Researcher: A leucine on an exposed helix sits amid the greasy site on our target, a STAS/SEC14 domain-containing protein from a Deltaproteobacteria bacterium.

The target sequence is: MSDSDDPELLIVRPGVSYAAVGNVTLMFYRDAPTVHDLKQRLPLLARVKREHPEGGALISVFEGGIFRGLPDRDARAETARQYKAHSHWLAAGALVLRGDTLEVSLVRTLLRSMILVSRGPVPMRFFSEVGGAASWSLGLLEPSAGDRLRRIAEIRNVVEAMRRETGFPEADSGRFRSSG

The starting minibinder, 67 residues long, is: MKKKKINELLKAYYIKIAKKVLEKVKDKDPELAKKVKKIIKKIKSADDPDDMFDPFIEFIKIVEKSK

Backbone model:
């Protein structure tokens, strides 16, 4: 029996998981997060901040097709609240959305609008791939670090593990998808 | 104060996006066009950001279902 050296994966529910890689907190979504999902990351954020008081970053990876069941009003407010509450510590917030379909473009527009309304000081940026998000985020956290390529690879590996371990949302968790 | 200005800019932006989609589909999918027109009306009458986000979310779902 081995102690877990695996990335610290928190499986919140089918389609939602969190992890941390150093001072970078990762969110993996196949389904839009609820307020409950968002609150479940707070203990992880507190631990990462405690271990890395110099600063942190959030990378959110959205892979639920076009994010079926887009966040409701309370989830949008909670997201904005958490970014504002951690704005003194967060150096970067990256969002990873793959695809160039109209639906993805509209989701990107919605998420950008939510960021603008929040008026938070945390720099936010969209990426099509995890590698770019990691590179940008680490550049803001540690501009002169010499091991950035290694840390980018580590983040990519953890996201791959999250993709493998995160299940798919079921019809009861994704009402809008199941009504079709 | 700044929230109100951002809200008005977002309203105009969302209406612009929805009108572009309407223009692309009005001759090909009249049922979708009707739904998009209703959404534009909801956005126009919105007073705060969440009143705009909910109709825009509905818009995204309709676009998704229409493929």
């Amino acid at each position: 029996m081995s102690d877990s050296d695996d990335p610290e994966l928190l499986i919140v529910r089918p389609g939602v998981s969190y992890a941390a890689v150093g001072n970078v907190t990762l969110m993996f979504y196949r389904d839009a997060p609820t307020v409950h999902d968002l609150k479940q990351r707070l203990p992880l954020l507190a631990r990462v901040k405690r271990e890395h008081p110099e600063g942190g970053a959030l990378i959110s990876v959205f892979e639920g097709g076009i994010f079926r069941g887009l966040p409701d009003r309370d989830a949008r407010a909670e997201t904005a609240r958490q970014y504002k509450a951690h704005s003194h510590w967060l150096a970067a917030g990256a969002l990873v959305l793959r695809g160039d379909t109209l639906e993805v473009s509209l989701v990107r527009t919605l998420l950008r609008s939510m960021i603008l309304v929040s008026r938070g000081p945390v720099p936010m940026r969209f990426f099509s791939e995890v590698g770019g998000a990691a590179s940008w985020s680490l550049g803001l956290l540690e501009p002169s670090a010499g091991d950035r390529l290694r840390r980018i690879a580590e983040i990519r590996n953890v996201v791959e593990a999250m993709r493998r371990e995160t299940g798919f949302p079921e019809a009861d968790s994704g009402r809008f998808r199941s009504s079709g | 104060m700044k929230k109100k200005k951002i809200n008005e800019l977002l309203k105009a932006y969302y209406i612009k996006i929805a009108k572009k989609v309407l223009e692309k589909v009005k001759d090909k999918d009249p049922e979708l066009a009707k739904k998009v027109k209703k959404i534009i009306k909801k956005i126009k009458s919105a007073d705060d950001p969440d009143d705009m986000f909910d109709p825009f979310i509905e818009f995204i779902k309709i676009v998704e279902k229409s493929k």

How do they meet?

Modeller: All structures and binding effects here are computed predictions, not laboratory measurements. That leucine is the target's Leu110, covered by Phe53, Phe56, Ile57 and Ile60 from binder helix 3. On the same binder helix, Asp50, Asp51 and Asp54 form salt bridges with the target's Arg73 and Arg76 pair. Binder helix 1 lies alongside, against target Thr109 and Ser113.

Researcher: The first variant changes binder isoleucine 6 to tyrosine, isoleucine 60 to valine and lysine 67 to valine. Ile60 rests on target Leu106, Val107 and Leu110; the others only graze the target. What happens?

Modeller: The edits are predicted to destabilize the complex greatly, and no reliable pose emerges. Shrinking Ile60 or enlarging Ile6 could spoil the fit. The starting design remains the incumbent, the best so far and the base for new edits.

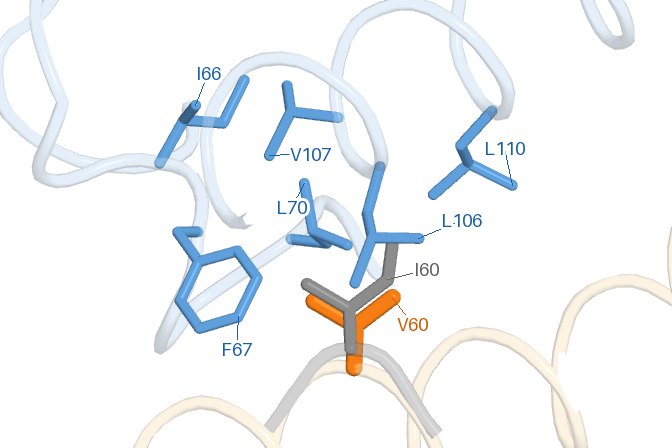
Isoleucine 60 to valine near target Leu106, Val107 and Leu110, with the old side chain gray, the new orange and target residues blue. These views use one predicted model apiece and draw its polar contacts as dashes; only those that persist from model to model count as bonds in the text.

Researcher: What about methionine 1 to alanine, lysine 61 to glutamine and glutamate 64 to histidine? Only Glu64, in helix 3, has a steady partner, target Glu103.

Modeller: This is expected to help, and becomes the incumbent. His64 lies against target Phe67, which Gln61 also brushes. Replacing an acid beside another acid with a ring that can meet phenylalanine plausibly explains it, though no edit is isolated.

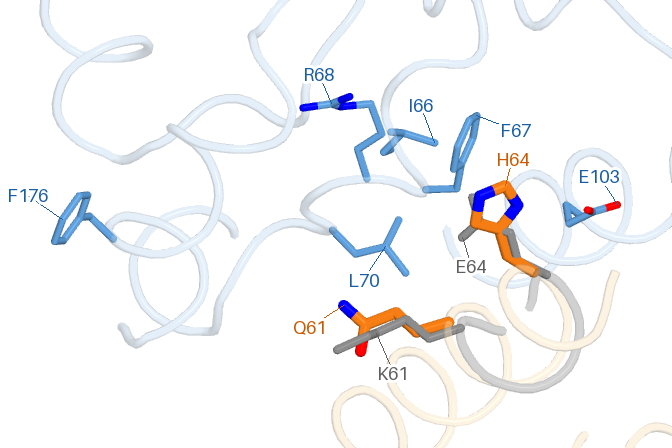
Glutamate 64 to histidine and lysine 61 to glutamine, near target Phe67 and Glu103.

Researcher: And phenylalanine 56 to isoleucine? Its ring, in helix 3, now touches target Leu106 and Leu110.

Modeller: That is predicted to stabilize the complex greatly, and is carried forward. Ile56 keeps only Leu110, but the pose shifts: binder Lys3 and Ile6 gain target Val117, and binder Tyr13 gains Leu106. Hydrogen bonds to target Ser113 and Arg73 are lost. The smaller side chain probably lets helix 1 settle more snugly.

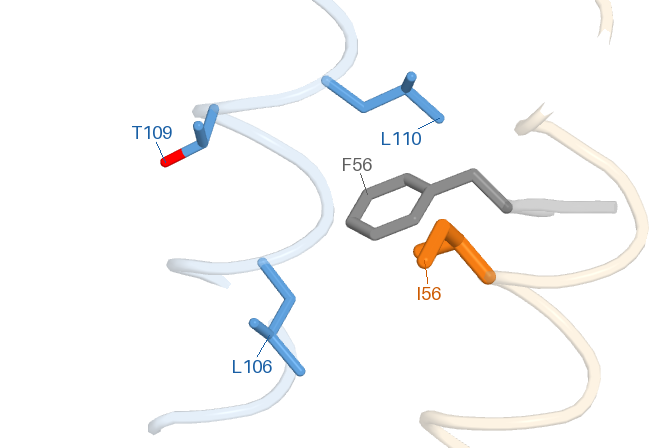
Phenylalanine 56 to isoleucine, beside target Leu106, Thr109 and Leu110.

Researcher: Next is proline 49 to isoleucine, in helix 3. The proline nestles against target Ser113, Met114 and Val117.

Modeller: It is expected to hurt badly. Ile49 keeps those partners and adds target Leu110, but binder Tyr14 loses that leucine and Ile60 loses target Ile66 and Phe67. Compact, rigid proline may seat the helix in a way a bulkier residue cannot.

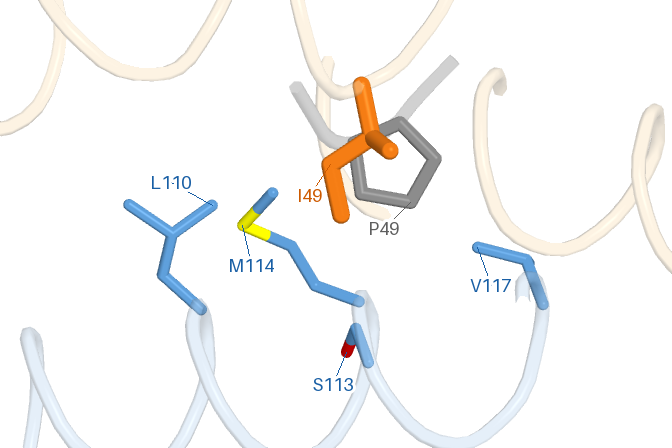
Proline 49 to isoleucine, with target Leu110, Ser113, Met114 and Val117.

Researcher: How about isoleucine 6 to methionine? In helix 1, Ile6 now meets target Leu116 and Val117.

Modeller: The prediction is a strongly destabilized complex. Met6 reaches the same pair, yet helix 3 loses contacts with target Ile66, Phe67 and Glu103. Isoleucine's short, branched shape may hold the whole binder in register.

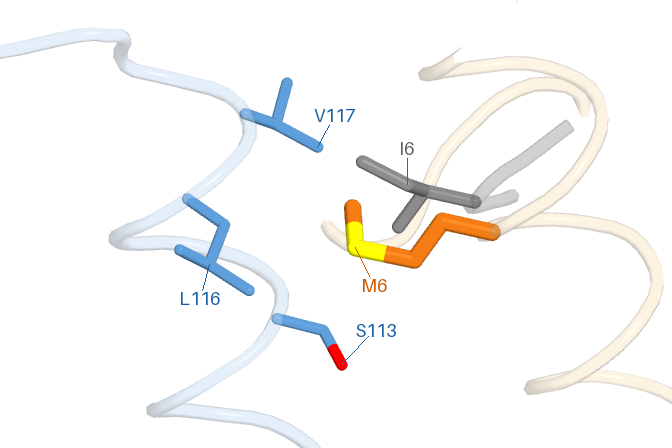
Isoleucine 6 to methionine, beside target Ser113, Leu116 and Val117.

Researcher: Suppose isoleucine 6 to methionine comes with lysine 16 to glutamine and phenylalanine 59 to leucine. Lys16 has no steady partner, while Phe59 leans on target Leu106.

Modeller: Together they are expected to hurt severely. Met6 only skims target Ser113 and Val117, and Leu59 loses hold. Contacts appear elsewhere with target Leu106 and Leu111, but apparently cannot compensate.

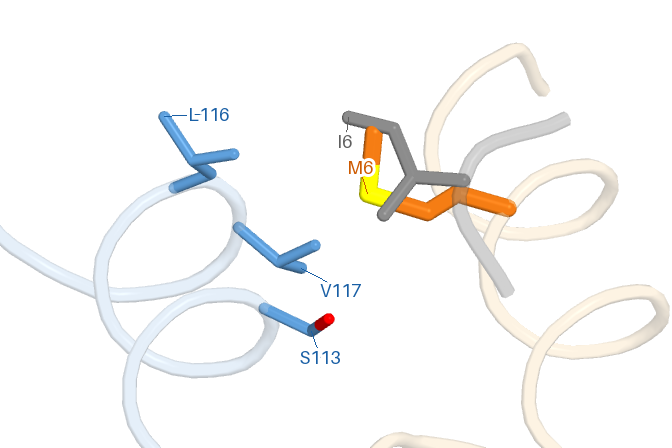
Isoleucine 6 to methionine in this combination, near target Ser113, Leu116 and Val117.

Researcher: What of lysine 24 to methionine, a helix 1 position without lasting target contact?

Modeller: It is predicted to destabilize the complex greatly. Met24 also stays off the target, and binder Ile60 loses target Ile66. The contacts offer no clear reason for so large an effect.

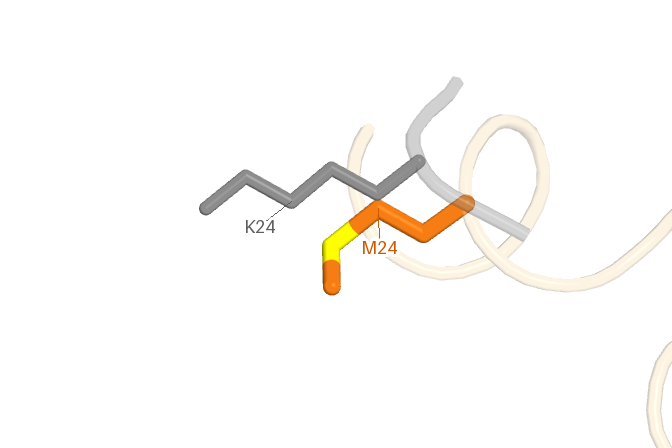
Lysine 24 to methionine, with no target residue close enough to draw.

Researcher: Then leucine 9 to alanine in helix 1, with proline 30 to lysine and glutamate 31 to aspartate in helix 2? None steadily touches the target.

Modeller: These are expected to hurt a great deal. The replacements make no steady contact either, so the interface doesn't explain it. An effect on the binder's own fold is possible.

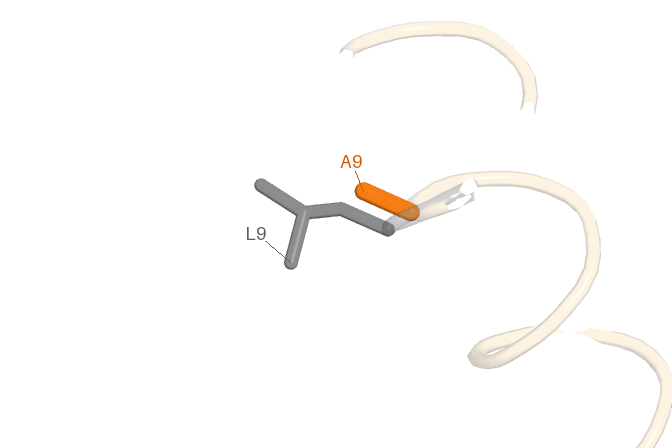
Leucine 9 to alanine, with no target residue within drawing range.

Researcher: What does phenylalanine 59 to leucine do alone, where the ring meets target Leu106?

Modeller: By itself it is predicted to destabilize the complex sharply. Leu59 makes no steady contact, and binder Ile60 slips off target Ile66. Leucine is still hydrophobic, but seems to lack the necessary reach.

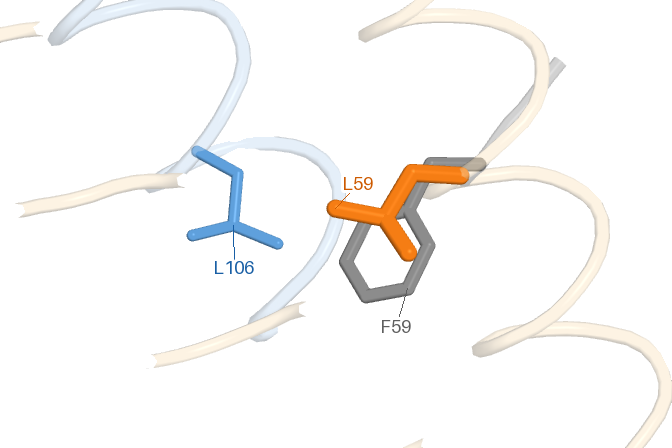
Phenylalanine 59 to leucine, beside target Leu106.

Researcher: Consider isoleucine 6 to methionine, tyrosine 13 to histidine and aspartate 47 to glutamate. Tyr13, in helix 1, covers target Leu106 and Thr109; Asp47 sits in a loop without a target partner.

Modeller: The set is expected to hurt heavily. Met6 merely grazes target Val117, and His13 target Leu106, while helix 3 sheds contacts too. Histidine's smaller, more polar ring probably covers leucine poorly, although the methionine is already costly alone.

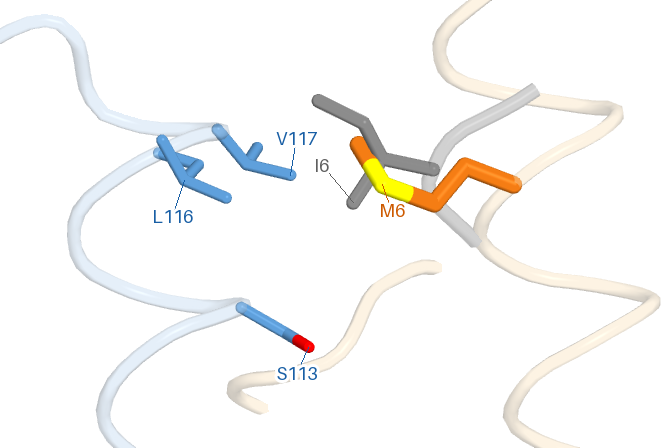
Isoleucine 6 to methionine, shown with target Ser113, Leu116 and Val117.

Researcher: Now glutamate 8 to lysine, proline 49 to isoleucine and isoleucine 56 to phenylalanine. Glu8 has no target partner, Pro49 meets target Ser113, Met114 and Val117, and Ile56 meets target Leu110.

Modeller: The complex is predicted to be greatly destabilized, with no dependable pose. Ile49 and Phe56 each fare poorly in single comparisons, so added bulk along helix 3 is a likely cause.

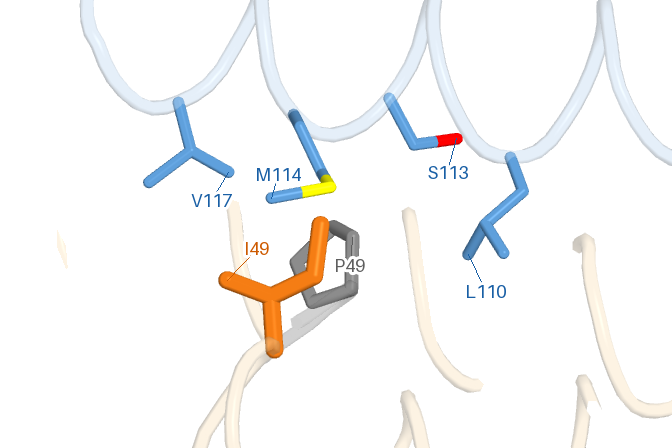
Proline 49 to isoleucine, near target Leu110, Ser113, Met114 and Val117.

Researcher: And isoleucine 6 to tyrosine alone, at the contact with target Leu116 and Val117?

Modeller: That is expected to hurt badly. Tyr6 keeps Leu116 but trades Val117 for target Ser113, and binder His64 loses its packing against target Glu103. Like methionine, the long ring apparently fits this spot less well than a compact branch.

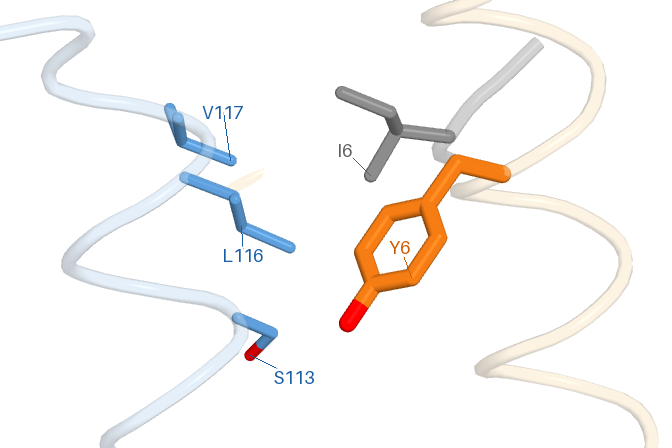
Isoleucine 6 to tyrosine, beside target Ser113, Leu116 and Val117.

Researcher: What if isoleucine 6 to methionine and tyrosine 13 to histidine join serine 45 to lysine? Unlike the other two, Ser45, in helix 2, has no steady target contact.

Modeller: This variant is predicted to destabilize the complex severely. Met6 holds only target Leu116, His13 scarcely reaches target Leu106, and Lys45 finds nothing. Helix 3 gains target Leu111 but loses packing on Val107 and Glu103. Thinner coverage by helix 1 may be responsible.

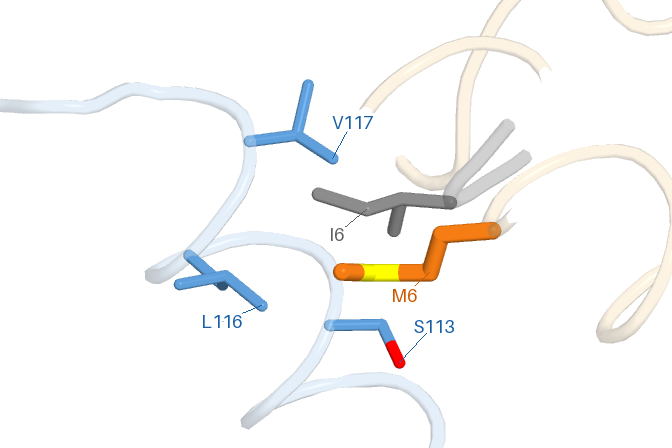
Isoleucine 6 to methionine in this variant, with target Ser113, Leu116 and Val117.

Researcher: How does lysine 37 to arginine fare? It sits in helix 2, off the interface.

Modeller: Predicted binding is essentially unchanged, so the incumbent stays. Arg37 also has no target partner, and keeping the positive charge presumably disturbs little.

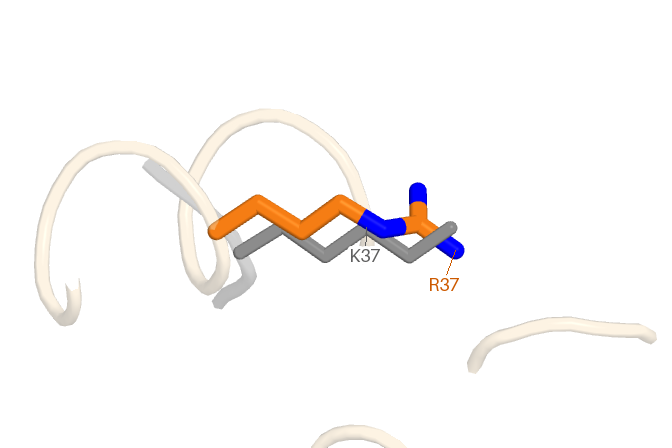
Lysine 37 to arginine, with no target residue near enough to show.

Researcher: Take tyrosine 13 to histidine, lysine 24 to methionine and proline 49 to leucine. Tyr13 and Pro49 lie along the target stretch from Leu106 to Val117; Lys24 stays clear.

Modeller: They are expected to hurt greatly. Leu49 retains proline's partners, but His13 hardly touches target Leu106. Binder Tyr14, Phe53 and Phe59 each lose a target leucine, although Gln61 gains target Phe176. Poorer hydrophobic packing is plausible, but no single edit can be blamed.

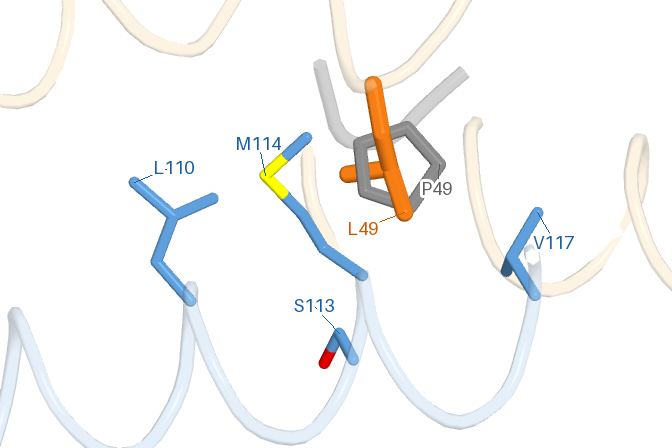
Proline 49 to leucine, with target Leu110, Ser113, Met114 and Val117.

Researcher: What about methionine 52 to histidine, phenylalanine 59 to aspartate and isoleucine 60 to asparagine? Met52 brushes target Leu110, Phe59 meets target Leu106, and Ile60 sits among target Ile66, Phe67, Glu103, Leu106 and Val107.

Modeller: These are predicted to destabilize the complex drastically, leaving no trustworthy pose. Polar and charged groups would likely give up water against this greasy surface and get little in return.

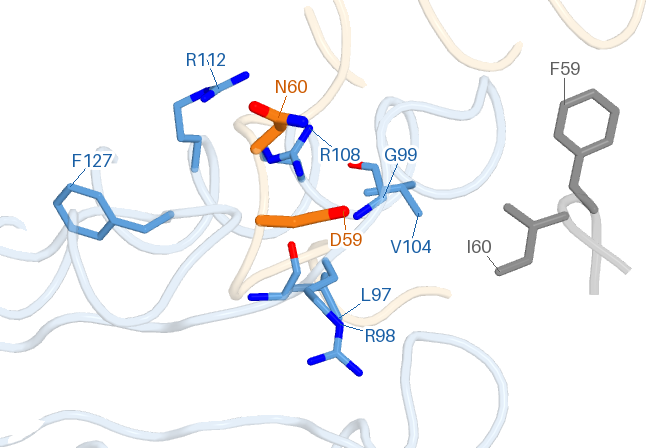
Isoleucine 60 to asparagine and phenylalanine 59 to aspartate, overlaid on the incumbent's pose, with target Val104, Arg108 and Arg112.

Researcher: And lysine 3 to methionine, isoleucine 17 to tyrosine and aspartate 51 to lysine? Lys3 touches target Val117, Ile17 grazes target Leu106, and Asp51 pairs with target Arg73.

Modeller: The combination is expected to hurt, and is not kept. Met3 retains Val117 and Tyr17 reaches target Leu102 and Leu106, but the salt bridge disappears. The pose shifts, giving binder Tyr13 new hydrogen bonds while Ile6 and Pro49 lose packing. Those losses and the reversed charge probably outweigh the gains.

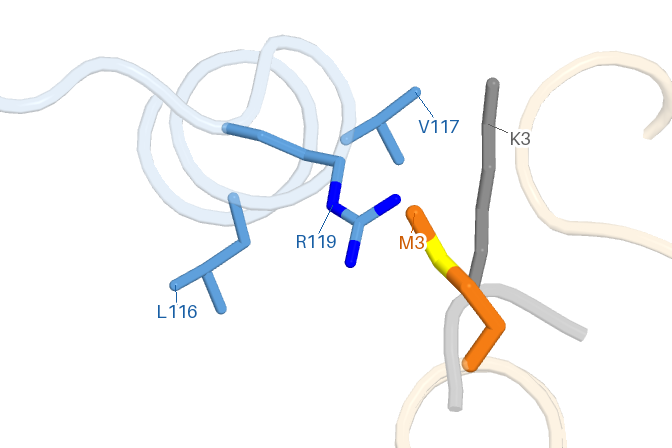
Lysine 3 to methionine, near target Leu116, Val117 and Arg119.

Researcher: Which design comes out best overall?

Modeller: The incumbent carrying methionine 1 to alanine, phenylalanine 56 to isoleucine, lysine 61 to glutamine and glutamate 64 to histidine. Together these are predicted to stabilize the complex greatly relative to the start, with a confidently modelled interface.

Its sequence is: AKKKKINELLKAYYIKIAKKVLEKVKDKDPELAKKVKKIIKKIKSADDPDDMFDPIIEFIQIVHKSK

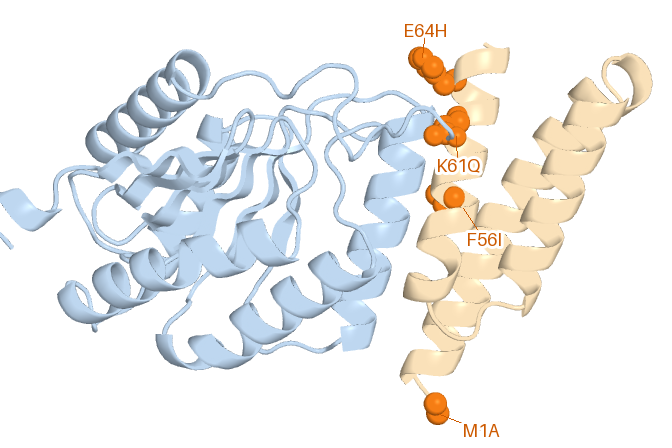
The whole final complex, with the target pale blue, the binder pale orange and side chains that differ from the start as orange spheres.

Researcher: So what does this target want from a binder?

Modeller: The predictions favor a closely fitted hydrophobic face on helix 3: Phe53 and the smaller Ile56 over target Leu110, an aromatic Phe59 reaching target Leu106, and Ile60 between the target's helix and its Ile66 and Phe67 loop. At one end, they favor compact Pro49, with Asp50 and Asp51 facing the target's arginines. At the other, His64 meets target Phe67 and hydrogen bonds to Glu103. On helix 1, they favor branched Ile6 against target Leu116 and Val117, with Tyr13 and Tyr14 over target Leu106, though Tyr13 changes only alongside other edits and Tyr14 is never varied.

They disfavor longer side chains at binder positions 6 and 49, phenylalanine at 56, leucine at 59, and polar replacements across the hydrophobic face. Extra contacts alone do not ensure better predicted binding, and positions away from the interface are not automatically safe to edit.